User: The target is a profilin from Oomycota: MEGKTLRAANSSSNVLTDDASNNVTATEPVTLASLQESIKVHSEWVKHVVFDGEGKILASNVKPLEGEVAAFLKLFNKREDTMASGIVLLNEQYDVHRFHPPLVYGRRGDPSQEEGEGIAVCKVTQGSRTLCCLITYVYPTLSARAVPQLKEFCETQCKLL

The starting minibinder is: QKFERDDEEPTEEDYQKYKNDSLYLQVEDLAIKFGFSGVDPYALLRVMFYLKKNPGFKATEENMRKLFLFIFN

The predicted pose of the binder on its target:
Amino acid sequence: MEGKTLRAANSSSNVLTDDASNNVTATEPVTLASLQESIKVHSEWVKHVVFDGEGKILASNVKPLEGEVAAFLKLFNKREDTMASGIVLLNEQYDVHRFHPPLVYGRRGDPSQEEGEGIAVCKVTQGSRTLCCLITYVYPTLSARAVPQLKEFCETQCKLL
Amino acid sequence: QKFERDDEEPTEEDYQKYKNDSLYLQVEDLAIKFGFSGVDPYALLRVMFYLKKNPGFKATEENMRKLFLFIFN
């Protein structure tokens, strides 16, 4: 007479402690609001301008002067033009040191001095949609640190917006 | 010291080849000691390549600081 023995199940309370970990949601989509929050993580970015392929500013902590964003859109067209023109933001002239799409970057001020301001622009495309992000940064943050941050931001945020 | 920019970008193949190279590791350690944290490994490769291409370069602390400022900007 063996098929009748029932063990009392008695550990239903154990399930409750595991449910907190099950509240983790899927990866959240990128929105303009979440993108702006992620920019704040980069406290070393002095200026930022996020703009689309039509030159519409989507997020910014500065207001570029007339014609400046249109010029940013041309930075990726031809190396020789970009190296010759540099980048102009808020009427400040920056020299371009590296043209390596999807990145263009350089600085203003003497690179041998512990001063000056770096500038970098990254362009990402998803399908037919284009977004760009321009940042500036000041000593002691140099391009070798800021440019990888910008590239990562563009790939994980701008490209997915 | 007058440095000239090299247009050639390091590659992932370069990084894989040199990531355990004695000079690469010394450059990395020195950059950290100078306060350059979070630096792109490809920028460190550029410093290493400069040193390999310029054996007459005296790698004093002052000269290395100037080289880092030039390449990392």
């Amino acid at each position: 007479m063996e098929g009748k023995t029932l063990r009392a199940a008695n550990s239903s309370s154990n399930v409750l402690t595991d449910d907190a970990s099950n509240n983790v949601t899927a990866t959240e989509p990128v929105t303009l609001a979440s993108l702006q929050e992620s920019i704040k993580v980069h406290s070393e970015w002095v200026k930022h301008v996020v703009f689309d392929g039509e030159g519409k500013i989507l997020a910014s902590n500065v207001k570029p002067l007339e014609g400046e964003v249109a010029a940013f859109l041309k930075l990726f067209n031809k190396r020789e033009d970009t190296m010759a023109s540099g980048i102009v933001l808020l009427n400040e002239q920056y020299d371009v040191h590296r043209f390596h799409p999807p990145l263009v970057y350089g600085r203003r001020g003497d690179p041998s001095q512990e001063e000056g301001e770096g500038i970098a622009v990254c362009k990402v495309t998803q399908g037919s949609r284009t977004l760009c992000c321009l940042i500036t940064y000041v000593y002691p943050t140099l391009s070798a640190r800021a440019v990888p941050q910008l590239k990562e931001f563009c790939e994980t945020q701008c490209k997915l917006l | 010291q007058k440095f000239e920019r090299d247009d050639e970008e390091p590659t992932e193949e370069d990084y894989q080849k040199y990531k355990n190279d004695s000079l690469y590791l010394q450059v990395e350690d020195l950059a950290i000691k100078f306060g350059f944290s979070g630096v792109d490994p490809y920028a460190l490769l550029r410093v290493m390549f400069y040193l390999k291409k310029n054996p007459g370069f005296k790698a004093t602390e002052e000269n290395m600081r100037k080289l880092f400022l030039f390449i990392f900007n």

Where do they meet?

Expert: The binder's acidic stretch from Asp6 to Glu9 faces target Arg79, Arg98 and His100. Its loop from Phe36 to Asp40 and its C-terminus gather around target Leu142 to Arg145, with the last residue reaching Arg107 and Pro111. All structures and binding changes here are computational predictions, not observations.

User: What does the first step, F36D/G38R, do?

Expert: It is predicted to bind much worse, with no reliable placement on the target. Binder Phe36 originally rests against target Leu142, while Gly38 grazes Ala144 and Arg145. Charged side chains may suit this close, partly hydrophobic contact poorly.

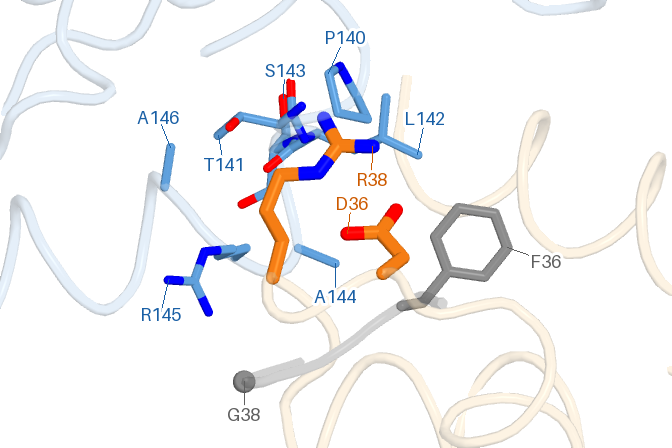
F36D/G38R overlaid on the earlier pose, with old side chains gray, new ones orange, and target residues including Leu142, Ala144 and Arg145 blue. Only one of the repeated predictions is pictured each time, with dashes for its possible hydrogen bonds; the text goes by what most predictions agree on, which may be fewer bonds.

User: And R5Y/F72V?

Expert: Computed binding drops sharply. In the starting design, Arg5 hydrogen-bonds to target His97, and Phe72 lies against target Leu142 and Ala144. The variant has no dependable pose. Valine may be too short for that patch, but either substitution could be responsible.

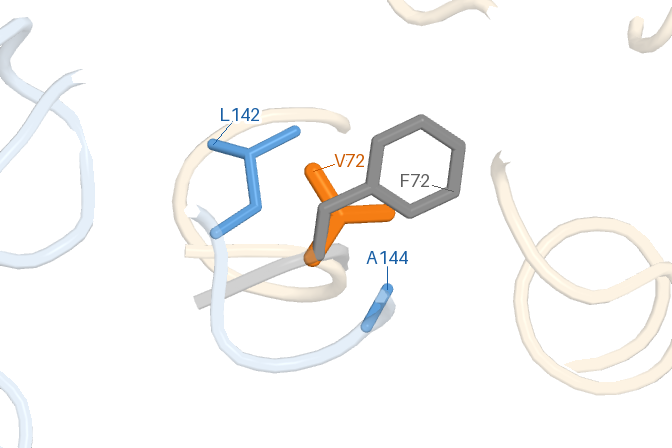
F72V beside target Leu142 and Ala144.

User: What about R5E/G38D/G56N/N73Q?

Expert: The calculation strongly disfavors it and finds no convincing complex. The substitutions replace Arg5 and Asn73, which hydrogen-bond to target His97 and Arg107 respectively, and add a charge where Gly38 skirts the target. Binder Gly56 has no lasting contact. Their effects cannot be separated.

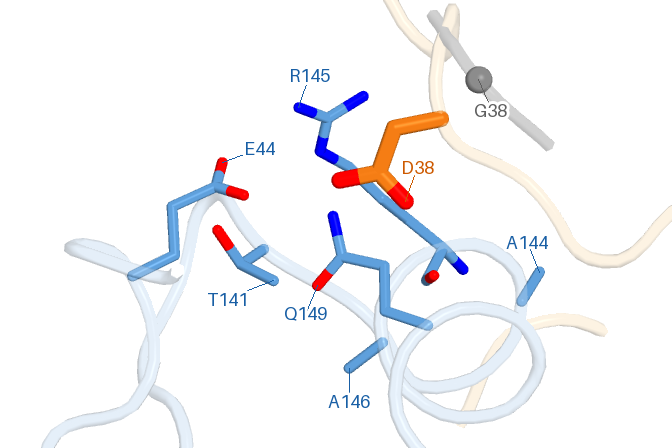
G38D overlaid on the earlier pose, near target Ala144 and Arg145.

User: How does E9A/F72L fare?

Expert: It is predicted to bind better and becomes the incumbent, the design that later steps build on. Binder Ala9 gives up the salt bridge to target Arg98 but still touches His100. Leu72 keeps phenylalanine's contacts with target Leu142 and Ala144, and its backbone hydrogen bonds to Ser143 and Ala144.

The pose shifts: binder Arg46 hydrogen-bonds to target His100 and Leu69 meets target Ser112, although Arg5 approaches the similarly charged Arg98. Smaller side chains may let the binder settle differently, but neither substitution can be credited alone.

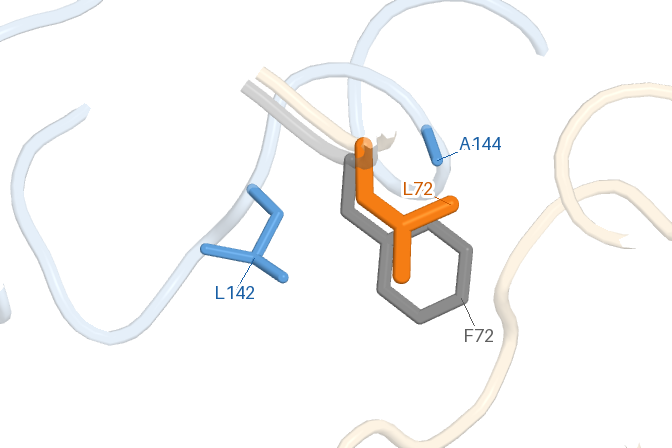
F72L beside target Leu142 and Ala144.

User: What happens with F36A/L72F?

Expert: Predicted affinity is far lower, and the binder's position becomes uncertain. Both original side chains touch target Leu142. Since the starting design accommodates Phe72, losing the Phe36 ring is the likelier cause.

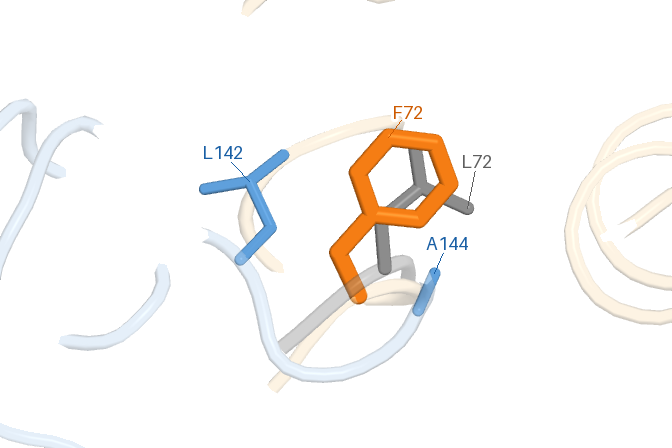
L72F overlaid on the earlier pose, by target Leu142 and Ala144.

User: And S37N/M64K?

Expert: The calculation favors this pair, and both are carried forward. Binder Asn37 keeps serine's backbone hydrogen bond to target Arg145, while position 64 has no stable contact before or after. Binder Arg65 gains a hydrogen bond to target Tyr139. The substituted residues' own contacts do not explain the gain, which may be indirect.

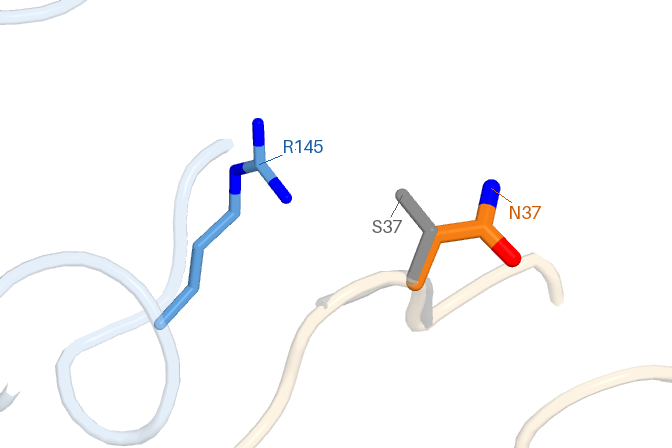
S37N beside target Arg145.

User: What does A9E/D40S give?

Expert: Computed binding is about unchanged, so the incumbent stays. Glu9 restores the salt bridge to target Arg98. Ser40 retains the backbone bond to target Ala144 but loses contact with Pro148. In a shifted pose, binder Glu8 and Asn73 gain hydrogen bonds while Arg65 loses its bond to target Tyr139, so gains and losses may cancel.

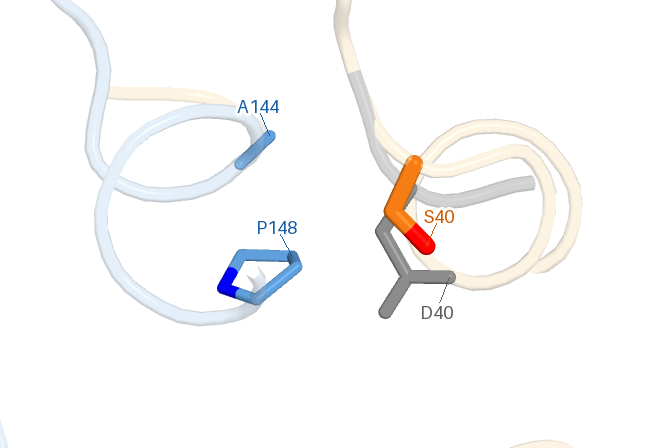
D40S near target Ala144 and Pro148.

User: What about D40S/F49L?

Expert: That is predicted to bind worse. Ser40 again keeps its backbone bond and leaves target Pro148, and binder Arg65 again lets go of target Tyr139, this time without a restored salt bridge that might compensate. Binder position 49 has no persistent target contact with either side chain.

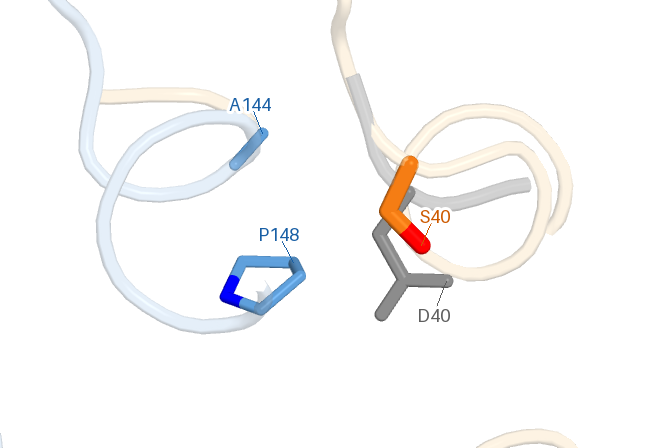
D40S with target Ala144 and Pro148.

User: How does G38D/F70Y compare?

Expert: It is heavily disfavored by the calculation. The binder adopts a different pose, with Asp38 hydrogen-bonding to target His97, whereas Gly38 lies by Ala144 and Arg145. Tyr70 loses phenylalanine's contact with target Pro111. A new hydrogen bond apparently cannot make up for losing the original arrangement.

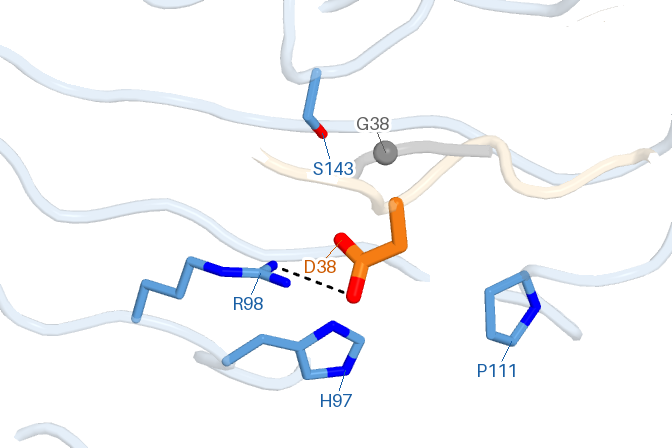
G38D with the old binder overlaid on the new pose, showing target His97, Arg98, Pro111 and Ser143.

User: And D7W/L69Y?

Expert: Predicted affinity is lower. Trp7 spreads over target Arg79, Met83, His97 and Arg98 and makes a backbone bond to His100, but sacrifices aspartate's salt bridge to Arg79. Tyr69 touches target Tyr139 instead of Ser112 and Leu142. Binder Arg65 loses its Tyr139 bond, and Asn73 no longer rests on target Pro111. The added aromatic surface seems not to repay these losses.

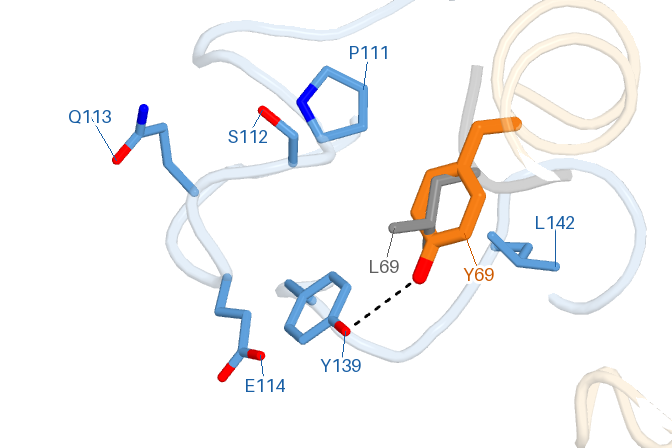
L69Y among target Ser112, Tyr139 and Leu142.

User: What does L69A/I71V do?

Expert: Computed binding goes down steeply. Leu69 sits against target Ser112 and Leu142, whereas alanine only brushes Pro111. Val71 loses isoleucine's backbone hydrogen bond to target Arg98, and the same Arg65 and Asn73 contacts disappear as in the previous step. Shorter side chains probably loosen the seating of the binder's last helix.

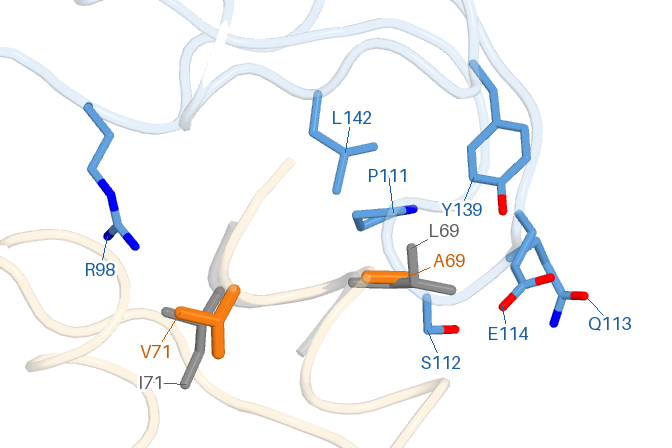
L69A/I71V with target Arg98, Pro111, Ser112 and Leu142.

User: And L69Q/F70L?

Expert: It is predicted to bind far worse. Gln69 still reaches target Ser112 but not Leu142, while Leu70 stays against target Pro111. Hydrogen bonds from binder Asp6 to target Arg98 and from binder Arg65 to target Tyr139 vanish. This helix face may need substantial hydrophobic side chains.

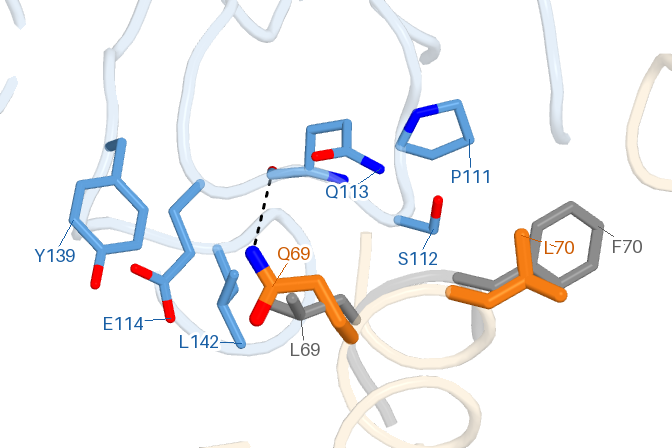
L69Q/F70L near target Pro111, Ser112 and Leu142.

User: What comes of K2E/R5F/Q16E/D40S?

Expert: Predicted affinity is much lower. Phe5 touches target His97 and Pro111 and removes a positive charge near Arg98, but loses arginine's hydrogen bond to His97. Ser40 leaves target Pro148, and binder Arg65 loses its bond to target Tyr139. Binder positions 2 and 16 make no sustained contact either way. The lost bonds may matter, as may the more negative overall charge.

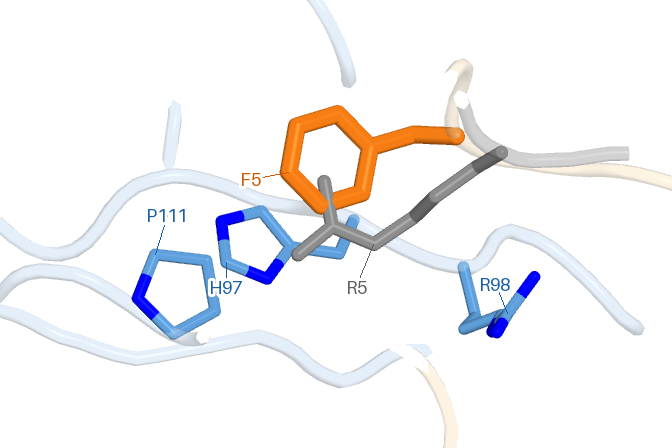
R5F beside target His97, Arg98 and Pro111.

User: How about A9E/D40S/F49L/N73Q?

Expert: Computed binding goes up, making this the incumbent. Glu9 regains its salt bridge to target Arg98, which also forms a backbone bond with binder Glu8 and trades its backbone bond with Asp6 for a salt bridge. Binder Arg5 no longer sits close to that positive charge.

Gln73 keeps asparagine's hydrogen bonds to target Arg107, Pro111 and Ser143, bonds to Arg107 through its backbone too, and reaches Leu142 and the Gln113 backbone. Binder Ser40 loses target Pro148, Asn37 loses its bond to target Arg145, and Leu49 stays off the interface.

Since A9E/D40S is neutral and D40S/F49L is disfavored, glutamine's longer reach plausibly helps, though this step does not isolate it.

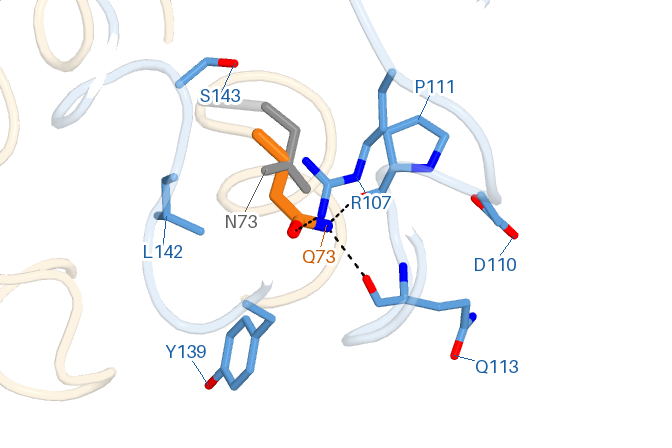
N73Q among target Arg107, Pro111, Gln113, Leu142 and Ser143.

User: What does E9R/A43R do?

Expert: The calculation strongly disfavors it, and no trustworthy pose emerges. Arg9 would put a positive charge where glutamate pairs with target Arg98, and Arg43 would add bulk where alanine fits against target Ala144. Repulsion, crowding or both are plausible.

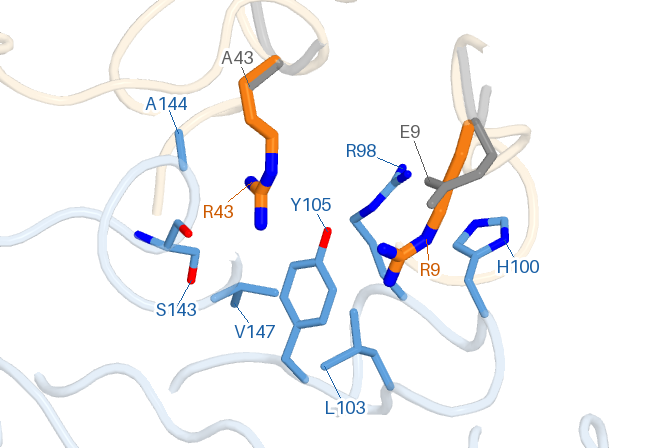
E9R/A43R overlaid on the earlier pose, near target Arg98, His100 and Ala144.

User: And N37P/Q73N?

Expert: This is predicted to bind worse. Binder position 37 only skims target Arg145 with either residue. Asn73 keeps much of glutamine's network but loses the hydrogen bonds to target Arg107. That fits a preference for glutamine, although proline may also constrain the binder's loop unfavorably.

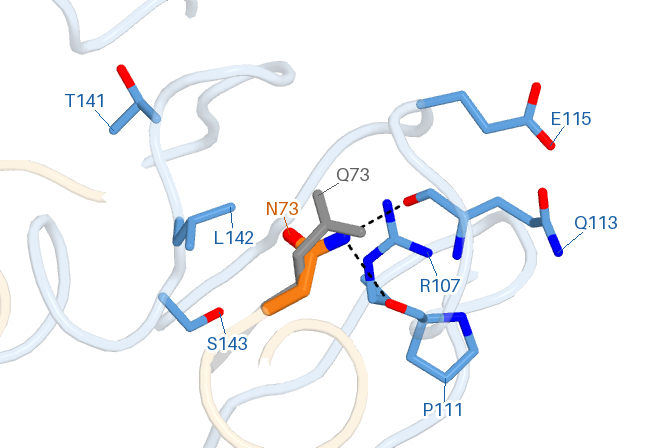
Q73N beside target Arg107, Pro111 and Gln113.

User: What about E9N/G38Y/V39M/Q73Y?

Expert: Predicted affinity is far lower, with no well-defined complex. Asn9 cannot supply the salt bridge to target Arg98. Larger residues replace binder Gly38 and Val39 beside target Ala144, and a ring replaces the extensively bonded Gln73 amide. Any of these could upset the fit.

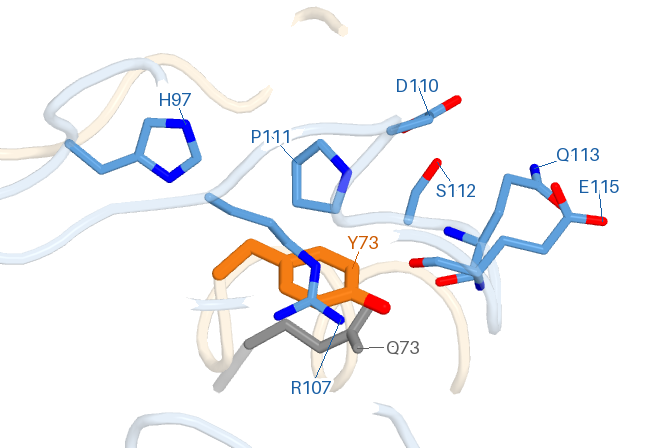
Q73Y overlaid on the earlier pose, near target Arg107, Pro111 and Gln113.

User: How does L69E/F70Y turn out?

Expert: Computed binding falls a long way. The incumbent's Leu69 lies against target Ser112, Gln113 and Tyr139, but glutamate makes only glancing contacts, and Tyr70 again loses target Pro111. The pose shifts, with target Arg79 exchanging binder Asp7 for Asp6, and binder Arg5 and Glu8 losing hydrogen bonds. Added polarity seems to unseat this helix face.

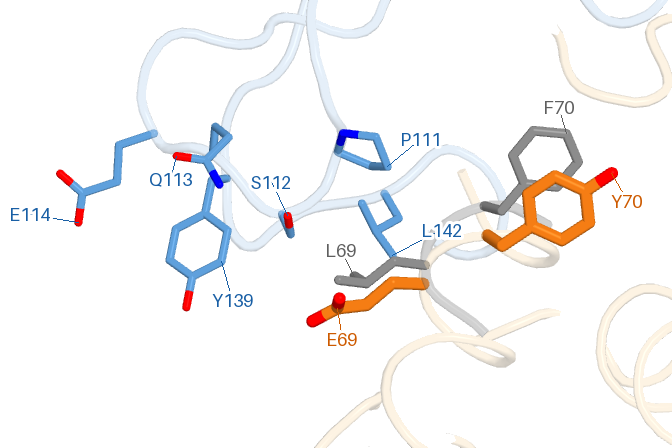
L69E/F70Y with target Pro111, Ser112, Gln113 and Tyr139.

User: And E8N/A43P/R46N/L72S?

Expert: It is predicted to bind much worse and cannot be placed reliably. In the incumbent, Glu8 and Arg46 contact target Arg98, while Ala43 and Leu72 meet target Ala144. Proline could distort its helix, and serine would remove hydrophobic contact with target Leu142, but the individual effects are unresolved.

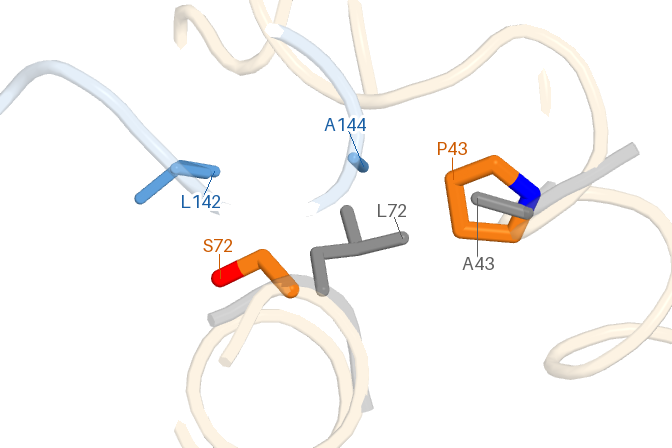
L72S/A43P overlaid on the earlier pose, by target Leu142 and Ala144.

User: Which design is best overall, and what does this target want?

Expert: The best carries S37N/D40S/F49L/M64K/F72L/N73Q, with Glu9 restored, and is predicted to bind far better than the start, with a confidently modelled interface.

Its sequence is: QKFERDDEEPTEEDYQKYKNDSLYLQVEDLAIKFGFNGVSPYALLRVMLYLKKNPGFKATEENKRKLFLFILQ

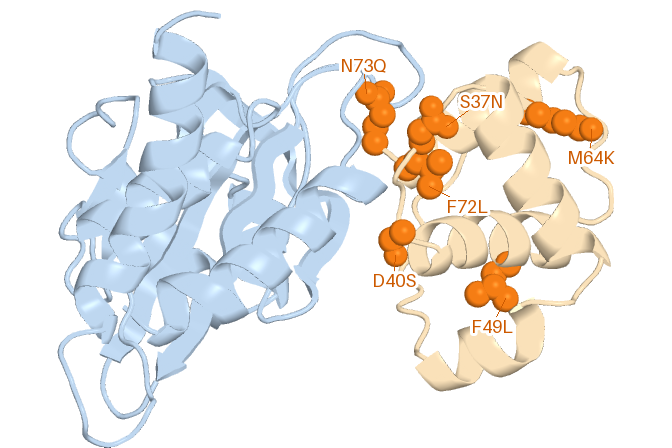
The final complex, with the target pale blue, the binder pale orange, and side chains that differ from the start as orange spheres.

The predictions favor an acidic binder loop against the target's basic patch: Asp7 pairs with Arg79, and Asp6 and Glu9 with Arg98, although alanine is tolerated at position 9. Alongside, binder Arg5 hydrogen-bonds to target His97.

They also favor hydrophobic cover for target Leu142 and Ala144 from binder Phe36, Val39, Ala43 and Leu72, with a compact Gly38 and backbone hydrogen bonds from positions 40 and 72. Binder Leu69 and Phe70 suit the target loop around Pro111 and Ser112. Long polar side chains complete the interface, with binder Gln73 bonding around target Arg107, and binder Arg65 reaching target Glu114 and Tyr139.

Because the substitutions come in groups, preferences at single positions remain inferences. With that caution, the predictions argue against bulk or charge at binder positions 38 and 43, a positive charge at 9, removal of Arg5, and small or more polar replacements for Phe36, Leu69, Phe70 and Leu72.